A binder for this site on the DUF218 domain-containing protein from Corynebacterium has a mixed surface to cover. Phenylalanines and other oily side chains, spread over strands, helices and loops, lie alongside arginines and a glutamine. The chemical problem is to shield the oily parts from water without leaving the polar groups short of partners.

Target sequence: MPLTIQAIIATGIAAAQALSSTNPIGDIASEISASPKDSTLTTAHASAFAGAPIVILGARLNPDCAPAGVLNSRLDRAAAFVRLHPANRVIVTGGATQGGCFTEAQTMDSLLRARLVVNPIIQEGASSSTVENARNVDRIIPDTPSVLISSQDHLPRAMKNFADVGIRTFPVAAF

The starting design was a 68-residue minibinder: MSEEEEEEILREIIELAKELPYVELRRLSEDKPEYRVTIKDAGGEEFPMIFKSLRKALEFLEIFREFQ

This is the structural model for those sequences.
């Protein structure tokens, strides 16, 4: 039975589509249907990420000390996210991995302020690897579930490094 | 991953997604397991991720629920 499954889950309820050779669009979406209650959705949104530290992983600066494109993309995504959580602590992490430049953390702090971020910012500027980022951030926020902001390709490894030191993370990906 | 394991994980994803405001799961390739998962919170902010397994996609939904 040749069934290609492409699941698309939309609405306030998960929905998935099954594809087949005779019916290429499945009817899984009709199995999952409910109207989200307004008060339930509002409560869930208001409590999501409440109080969670927001950790932003750095990237090596260019030789002229300018941020690389991937770092700019992370900072753009981070600024958009923290706008919804202005009281949450932001931890920027990354050391002086490009000789002759400020730390990645110091650079990120400045670039977030240029993006009008108003959150309290803590710089972790001693790390030279994602393993060290996790270890050093754990010293600041031990065992504290956190939002982790980085590039999509980096996040699976970074989340594991943070989990290894006891920090559960919710990933926010820059693309 | 066997077809049976993949189907079971997909069922778990569907059940968990009923508890969440919005979840989209899309397989990106016929030849390899590559999935785009998009969650939206109640305020409409999108959280897209790409995973190479349905297990990782399920874990992503589980952690989102924990932060609710």
């Amino acid at each position: 039975m040749p069934l290609t499954i492409q699941a698309i889950i939309a609405t306030g309820i998960a929905a998935a589509q099954a594809l087949s050779s005779t019916n290429p669009i499945g009817d899984i979406a009709s199995e999952i249907s409910a109207s989200p209650k307004d008060s339930t959705l509002t409560t869930a949104h208001a409590s999501a990420f409440a109080g969670a530290p927001i950790v932003i992983l750095g990237a090596r600066l260019n030789p002229d000390c300018a941020p690389a494109g991937v770092l700019n993309s992370r900072l753009d995504r981070a600024a958009a996210f923290v706008r919804l959580h202005p009281a949450n602590r932001v931890i920027v992490t990354g050391g002086a991995t490009q000789g002759g430049c400020f730390t990645e953390a110091q650079t990120m702090d400045s670039l977030l302020r240029a993006r009008l971020v108003v959150n309290p910012i803590i710089q972790e500027g001693a790390s030279s690897s994602t393993v060290e980022n996790a270890r050093n951030v754990d010293r600041i926020i031990p065992d504290t579930p956190s939002v982790l902001i980085s590039s999509q390709d980096h996040l699976p490894r970074a989340m594991k490094n943070f989990a290894d030191v006891g920090i559960r993370t919710f990933p926010v990906a820059a693309f | 991953m066997s077809e049976e394991e993949e189907e079971e994980i997909l069922r778990e994803i569907i059940e968990l997604a009923k508890e969440l405001p919005y979840v989209e799961l899309r397989r990106l390739s016929e030849d390899k397991p590559e999935y785009r998962v998009t969650i939206k919170d109640a305020g409409g902010e999108e959280f897209p991720m790409i995973f190479k397994s349905l297990r990782k996609a399920l874990e992503f939904l589980e952690i989102f629920r924990e932060f609710q």

None of these binders was made or tested, so all structures and binding effects here are predictions. Each variant was built on the best design so far, called the reference, and compared with it.

At the outset, the binder's third strand (E45 to I50) ran along target R77, F81, Q152 and F175, while its second helix (F60 to F67) gathered around target F170. Its first helix and a loop made further contacts.

In comparison to the starting design, the binder carrying F60Y showed a predicted loss of affinity. In the second helix, F60 lay against target F170 and P171, as did the tyrosine. But the binder moved, its I50 lost side-chain contact with target Q152, and its E15 came near the like charge of target E31. The added hydroxyl may have been hard to accommodate beside nonpolar partners.

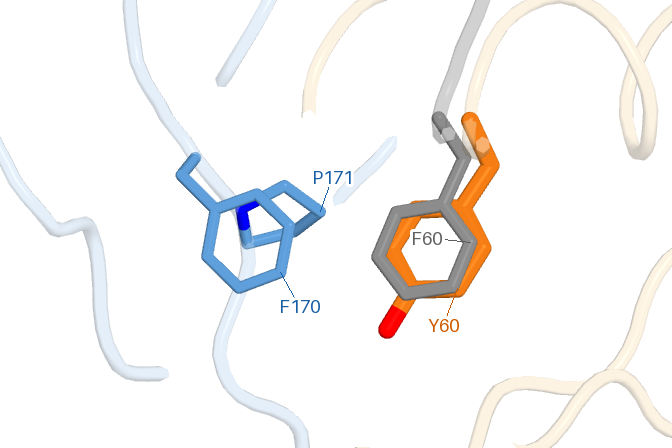
F60Y beside target F170 and P171, with the old side chain in gray, the new one in orange and target residues in blue. In every panel, a dashed line is a polar contact in that particular model; the discussion ignores those that don't recur across predictions.

In the presence of I39L, predicted binding appeared greatly diminished. I39, on the binder's second strand, had no consistent target contact, yet the leucine variant could not be placed reliably on the target. Isoleucine's branching near the backbone suits strands, so the cost may have arisen within the binder's own fold.

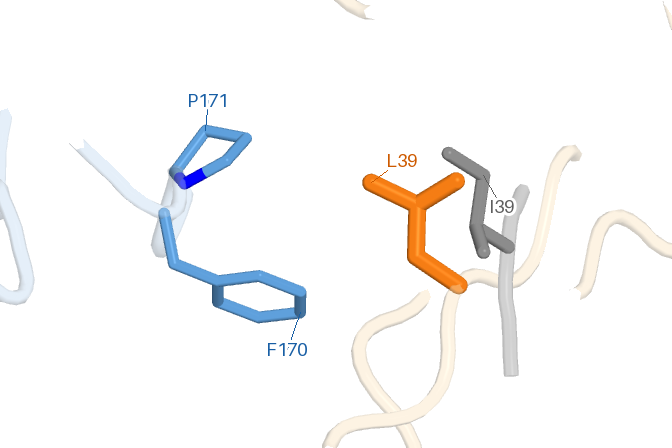
I39L with target F170 and P171.

Incorporating I63R was expected to reduce affinity sharply. I63, in the second helix, had rested on the ring of target F170, and with arginine there no dependable complex emerged. A long, charged side chain probably fitted poorly on this oily patch, especially with target R168 nearby.

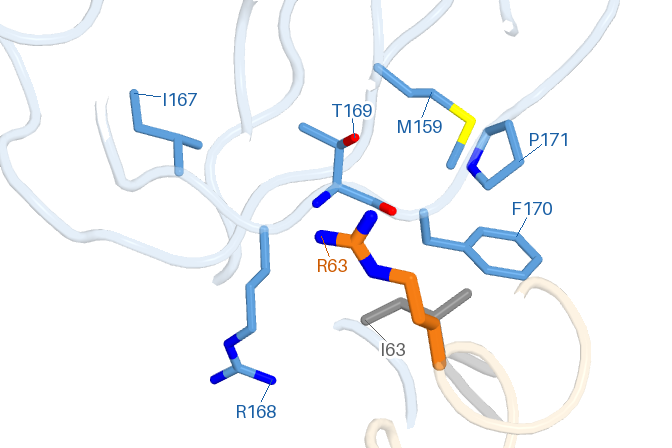
I63R, laid onto the earlier design's pose, with target R168, T169, F170 and P171.

Relative to the reference, P21H and A42Y together seemed to favor complex formation in the prediction. Both sit in binder loops. P21 had no regular partner, whereas H21 formed a backbone-to-backbone hydrogen bond with target T11; unlike proline, histidine has a backbone NH to offer. Y42 kept the alanine's contacts with target L41 and H45 and also reached P36. The binder repositioned too, and neither edit could be credited alone. Both were carried forward in the new reference.

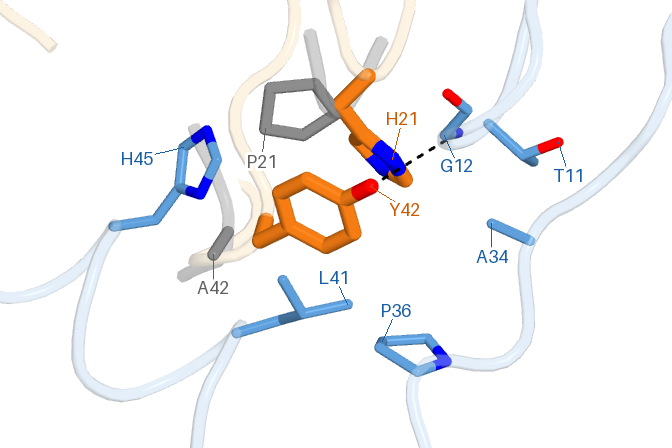
A42Y and P21H with target T11, P36, L41 and H45.

As a result of F47L and P48A, much of the predicted affinity was lost. On the third strand, F47 had nestled among target F49, F81, F170 and V172, and P48 had leaned on target F175. The variant had no well-defined placement. A smaller side chain in the aromatic cluster, the loss of proline's rigidity, or both could have been responsible.

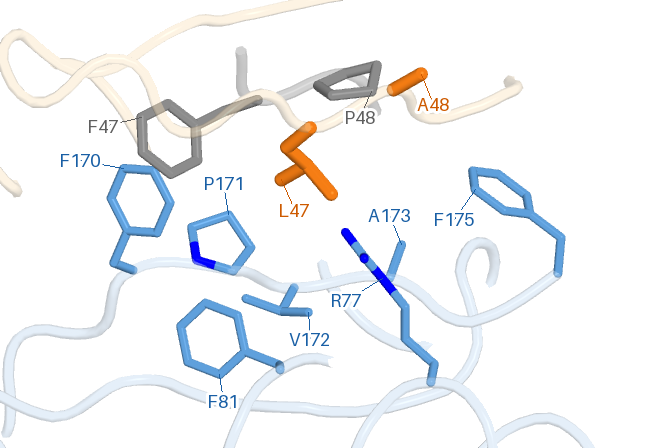
F47L and P48A with target F81, F170, V172 and F175.

Following E46G, the binder was predicted to bind far more weakly. E46 had hydrogen-bonded to target R77 through its backbone, which glycine could in principle also do, yet the modelled complex became uncertain. Glycine's flexibility may have loosened the third strand, which presents many of the interface side chains.

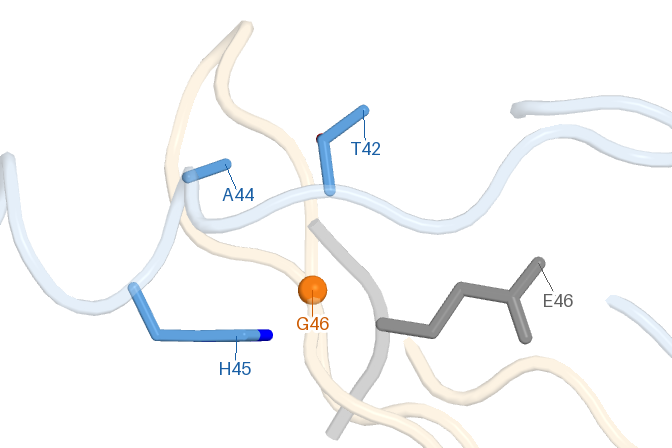
E46G with target T42, A44 and H45.

Compared with the reference, the binder carrying M49L and F64W showed a large drop in computed affinity. The binder's M49, on the third strand, had fitted against target Q152, L155 and P171, while its F64, in the second helix, met target F49 and F170. No trustworthy arrangement was found for the variant. Leucine is branched and tryptophan bulky, so either might have disturbed a close fit, though both are hydrophobic.

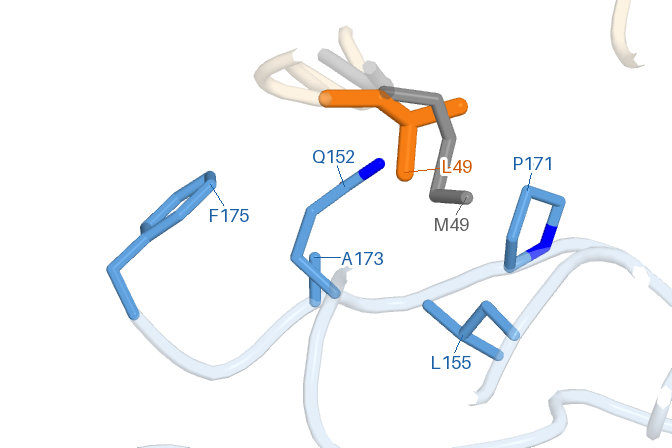
M49L with target Q152, L155 and P171.

With F60Y, now on the reference containing H21 and Y42, modelled binding appeared greatly diminished. The ring again stayed against target F170 and P171. Elsewhere, binder F67 traded target A52 and S146 for R168 and T169, and binder I50 again lost its side-chain contact with target Q152. The hydroxyl seemed to unsettle the surrounding fit.

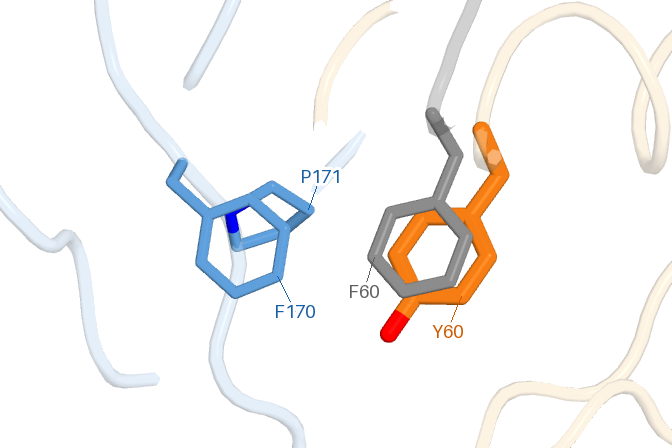
F60Y with target F170 and P171.

Introducing E30G was predicted to reduce affinity greatly. Neither glutamate nor glycine at this binder loop position held a contact with the target, although the binder settled differently. The contacts do not explain the result; a floppier loop is one possibility.

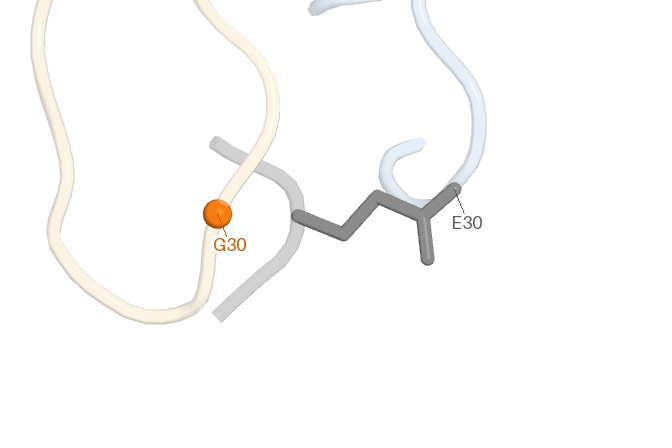
E30G, with the old binder laid onto the new pose and no target residue close enough to be drawn.

Relative to the reference, F51L seemed to favor formation of the modelled complex. This third-strand position had no lasting target contact with either side chain, so any benefit was presumably indirect, perhaps through the way the strand sat against the rest of the binder. F51L joined P21H and A42Y in the reference.

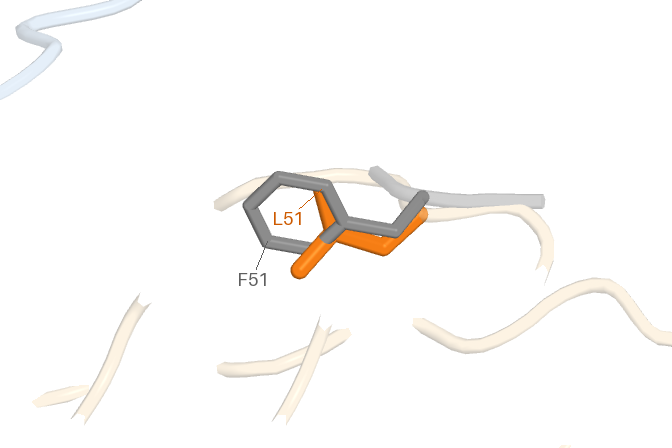
F51L, with no target residue close enough to be drawn.

As a result of F60Y on this updated reference, a great deal of predicted affinity was lost. Tyrosine still touched target F170 and P171. Binder M49 picked up target A173, while binder I63 let go of target T169. The knock-on changes differed from one background to the next, but the direction held, suggesting that this spot preferred a ring without a polar tip.

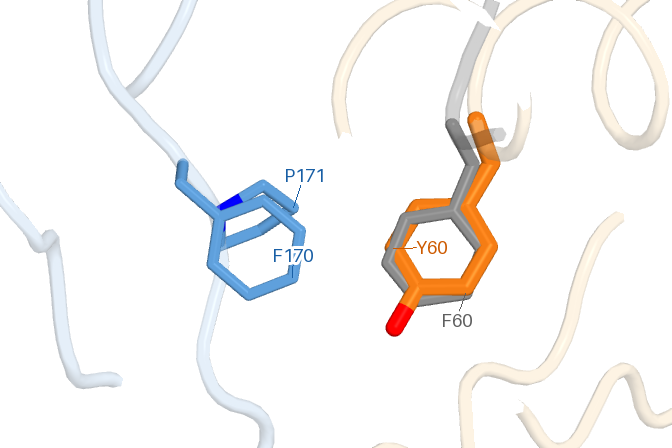
F60Y in the L51 background, with target F170 and P171.

Following R27E, the binder was expected to bind much more weakly. On the first strand, R27 had lain against target L3. Glutamate met target I25 instead, and binder I63 lost target T169. Placing a negative charge in the neighborhood of target D27 may have been unfavorable, though no direct repulsion was evident.

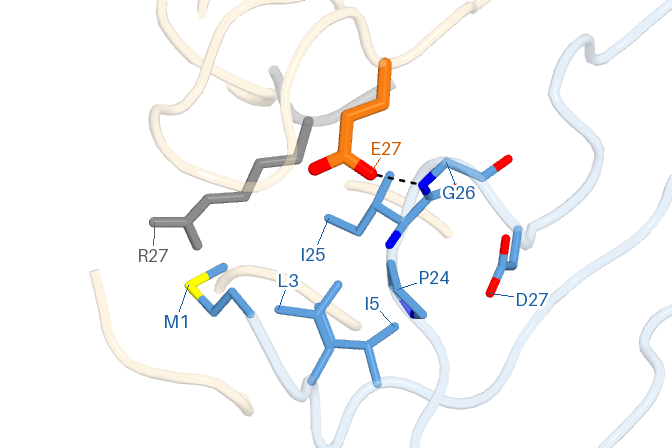
R27E with target L3, I25 and D27.

In comparison to the reference, the binder carrying L25R showed a steep fall in predicted affinity. L25, also on the first strand, had made a hydrophobic contact with target I5, and the arginine variant could not be positioned with any certainty. As at binder position 63, a charge was probably a poor substitute for an aliphatic side chain facing a nonpolar partner.

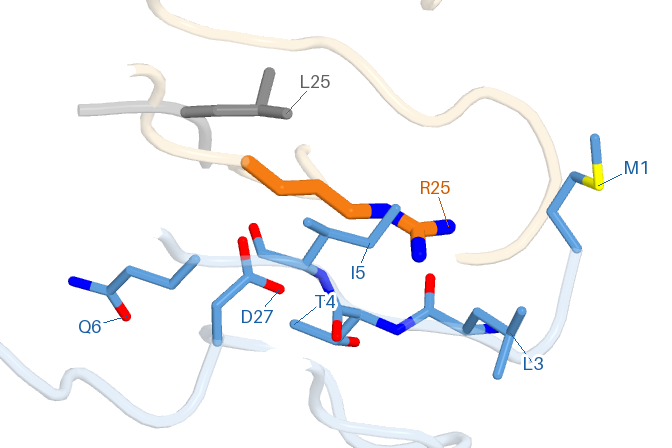
L25R, laid onto the earlier design's pose, with target L3, I5 and Q6.

In the presence of A17H and E24D, computed binding appeared diminished. A17, in the first helix, had only grazed target I9, and E24, on the first strand, had brushed target Q6, A7 and I8. Their replacements were just as loosely engaged, H17 with target A34 and D24 with target S33. The binder moved and its I63 lost target T169, but these faint contacts did not reveal which edit mattered.

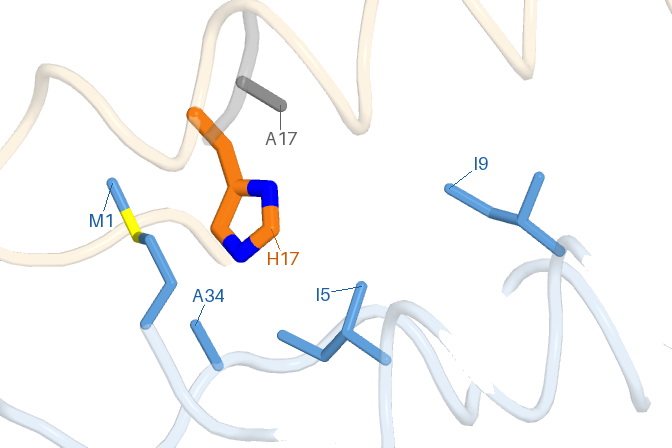
A17H with target I5, I9 and A34.

Incorporating I50L was predicted to reduce affinity substantially. Leucine preserved this third-strand position's backbone hydrogen bond to target Q152 and its contacts with Q152 and F175. However, the binder resettled: its M49 exchanged target L155 for A173, its I63 lost target T169, and its F64 lost target F49. Moving the branch point of one side chain apparently altered the fit across the interface.

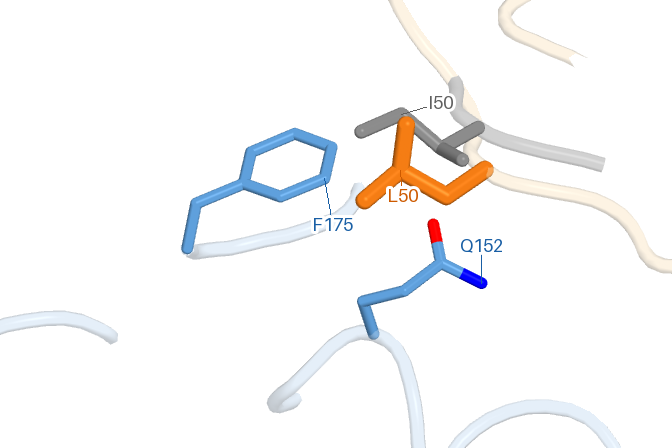
I50L with target Q152 and F175.

Relative to the reference, R27H seemed to leave predicted complex formation essentially unaffected. Histidine gave up the arginine's contact with target L3 and found no regular replacement. That suggested neither the contact nor a full positive charge was essential, and that the earlier loss with R27E owed more to introducing glutamate. The reference kept R27.

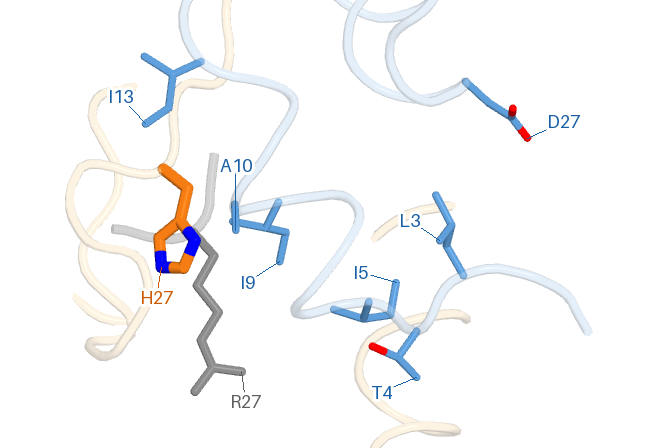
R27H with target L3, I5 and D27.

As a result of R26Y and D41H, predicted affinity was neither appreciably gained nor lost. On the first strand, R26 had only skimmed target I5, whereas Y26 lay against target A7 and G12. On the second, D41 had made glancing contact with target H45, whereas H41 engaged both H45 and A48. The binder adjusted, bringing its I39 onto target F170 but breaking the salt bridge between its E45 and target R77. Gains and losses may have cancelled, and neither edit was kept.

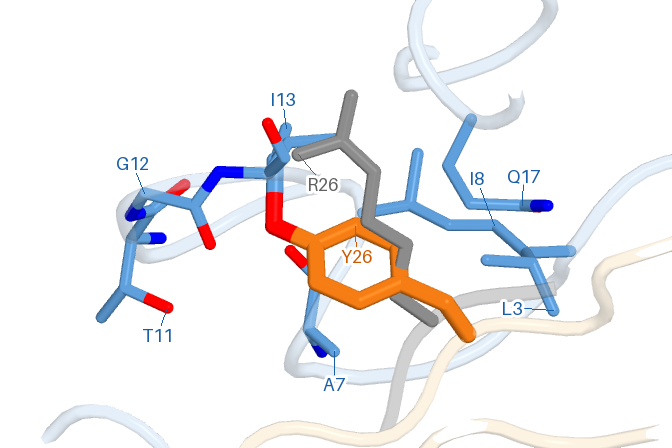
R26Y with target A7 and G12.

Following H21P and F67M, the binder was predicted to bind far more weakly. By this stage, loop residue H21 only lightly touched target I9, A10 and T11. F67, in the second helix, shared a backbone hydrogen bond with target F49 and sat among F49, A52, P145, S146 and F170. The variant lacked a reliable binding mode. Losing that well-surrounded ring is a plausible cause, but the return to proline may also have contributed.

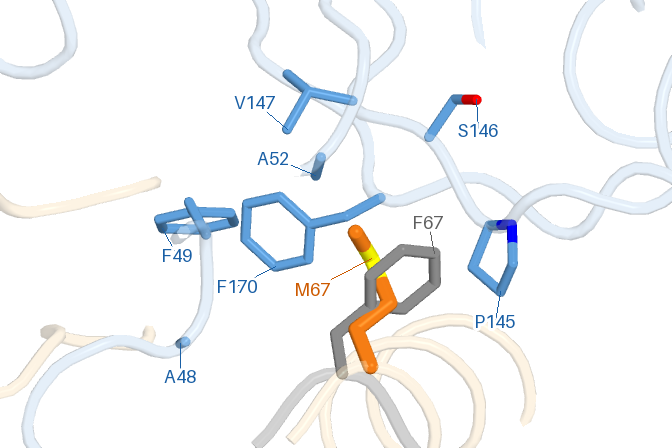
F67M with target F49, A52, P145, S146 and F170.

The best design overall carried P21H, A42Y and F51L. It had a confidently modelled interface and was predicted to bind far better than the starting design.

Final sequence: MSEEEEEEILREIIELAKELHYVELRRLSEDKPEYRVTIKDYGGEEFPMILKSLRKALEFLEIFREFQ

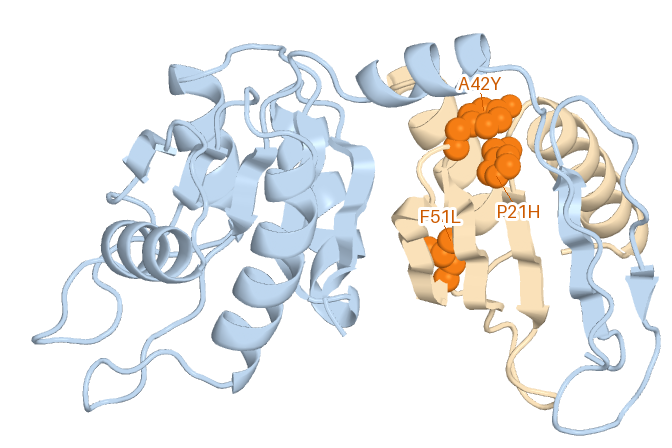
The whole final complex, with the target in pale blue, the binder in pale orange and side chains that differ from the start as orange spheres.

For this target, the predictions favored a closely fitted hydrophobic interface carried by the binder's third strand and second helix. Binder F47, F60, I63, F64 and F67 surrounded target F170, while P48, M49 and I50 covered the stretch formed by target Q152, L155, P171 and F175. The preference was for phenylalanine over tyrosine at 60, isoleucine over leucine at 50, and aliphatic side chains over arginine at 63 and at 25, which faced target I5. Positions 47, 48, 49, 64 and 67 changed only in pairs, so their original side chains remained the safer choice without each being shown essential.

Around this core, the favored design kept salt bridges from binder E45 to target R77 and from binder E66 to target R168, along with backbone hydrogen bonds from binder positions 46, 50 and 67. The predictions also favored H21 and Y42 as a pair, with Y42 ending up against target T11, and leucine at 51. They argued against glutamate at 27, glycine at 30 or 46, and leucine at 39, and against assuming that a similar side chain, or a position without target contacts, can be changed for free.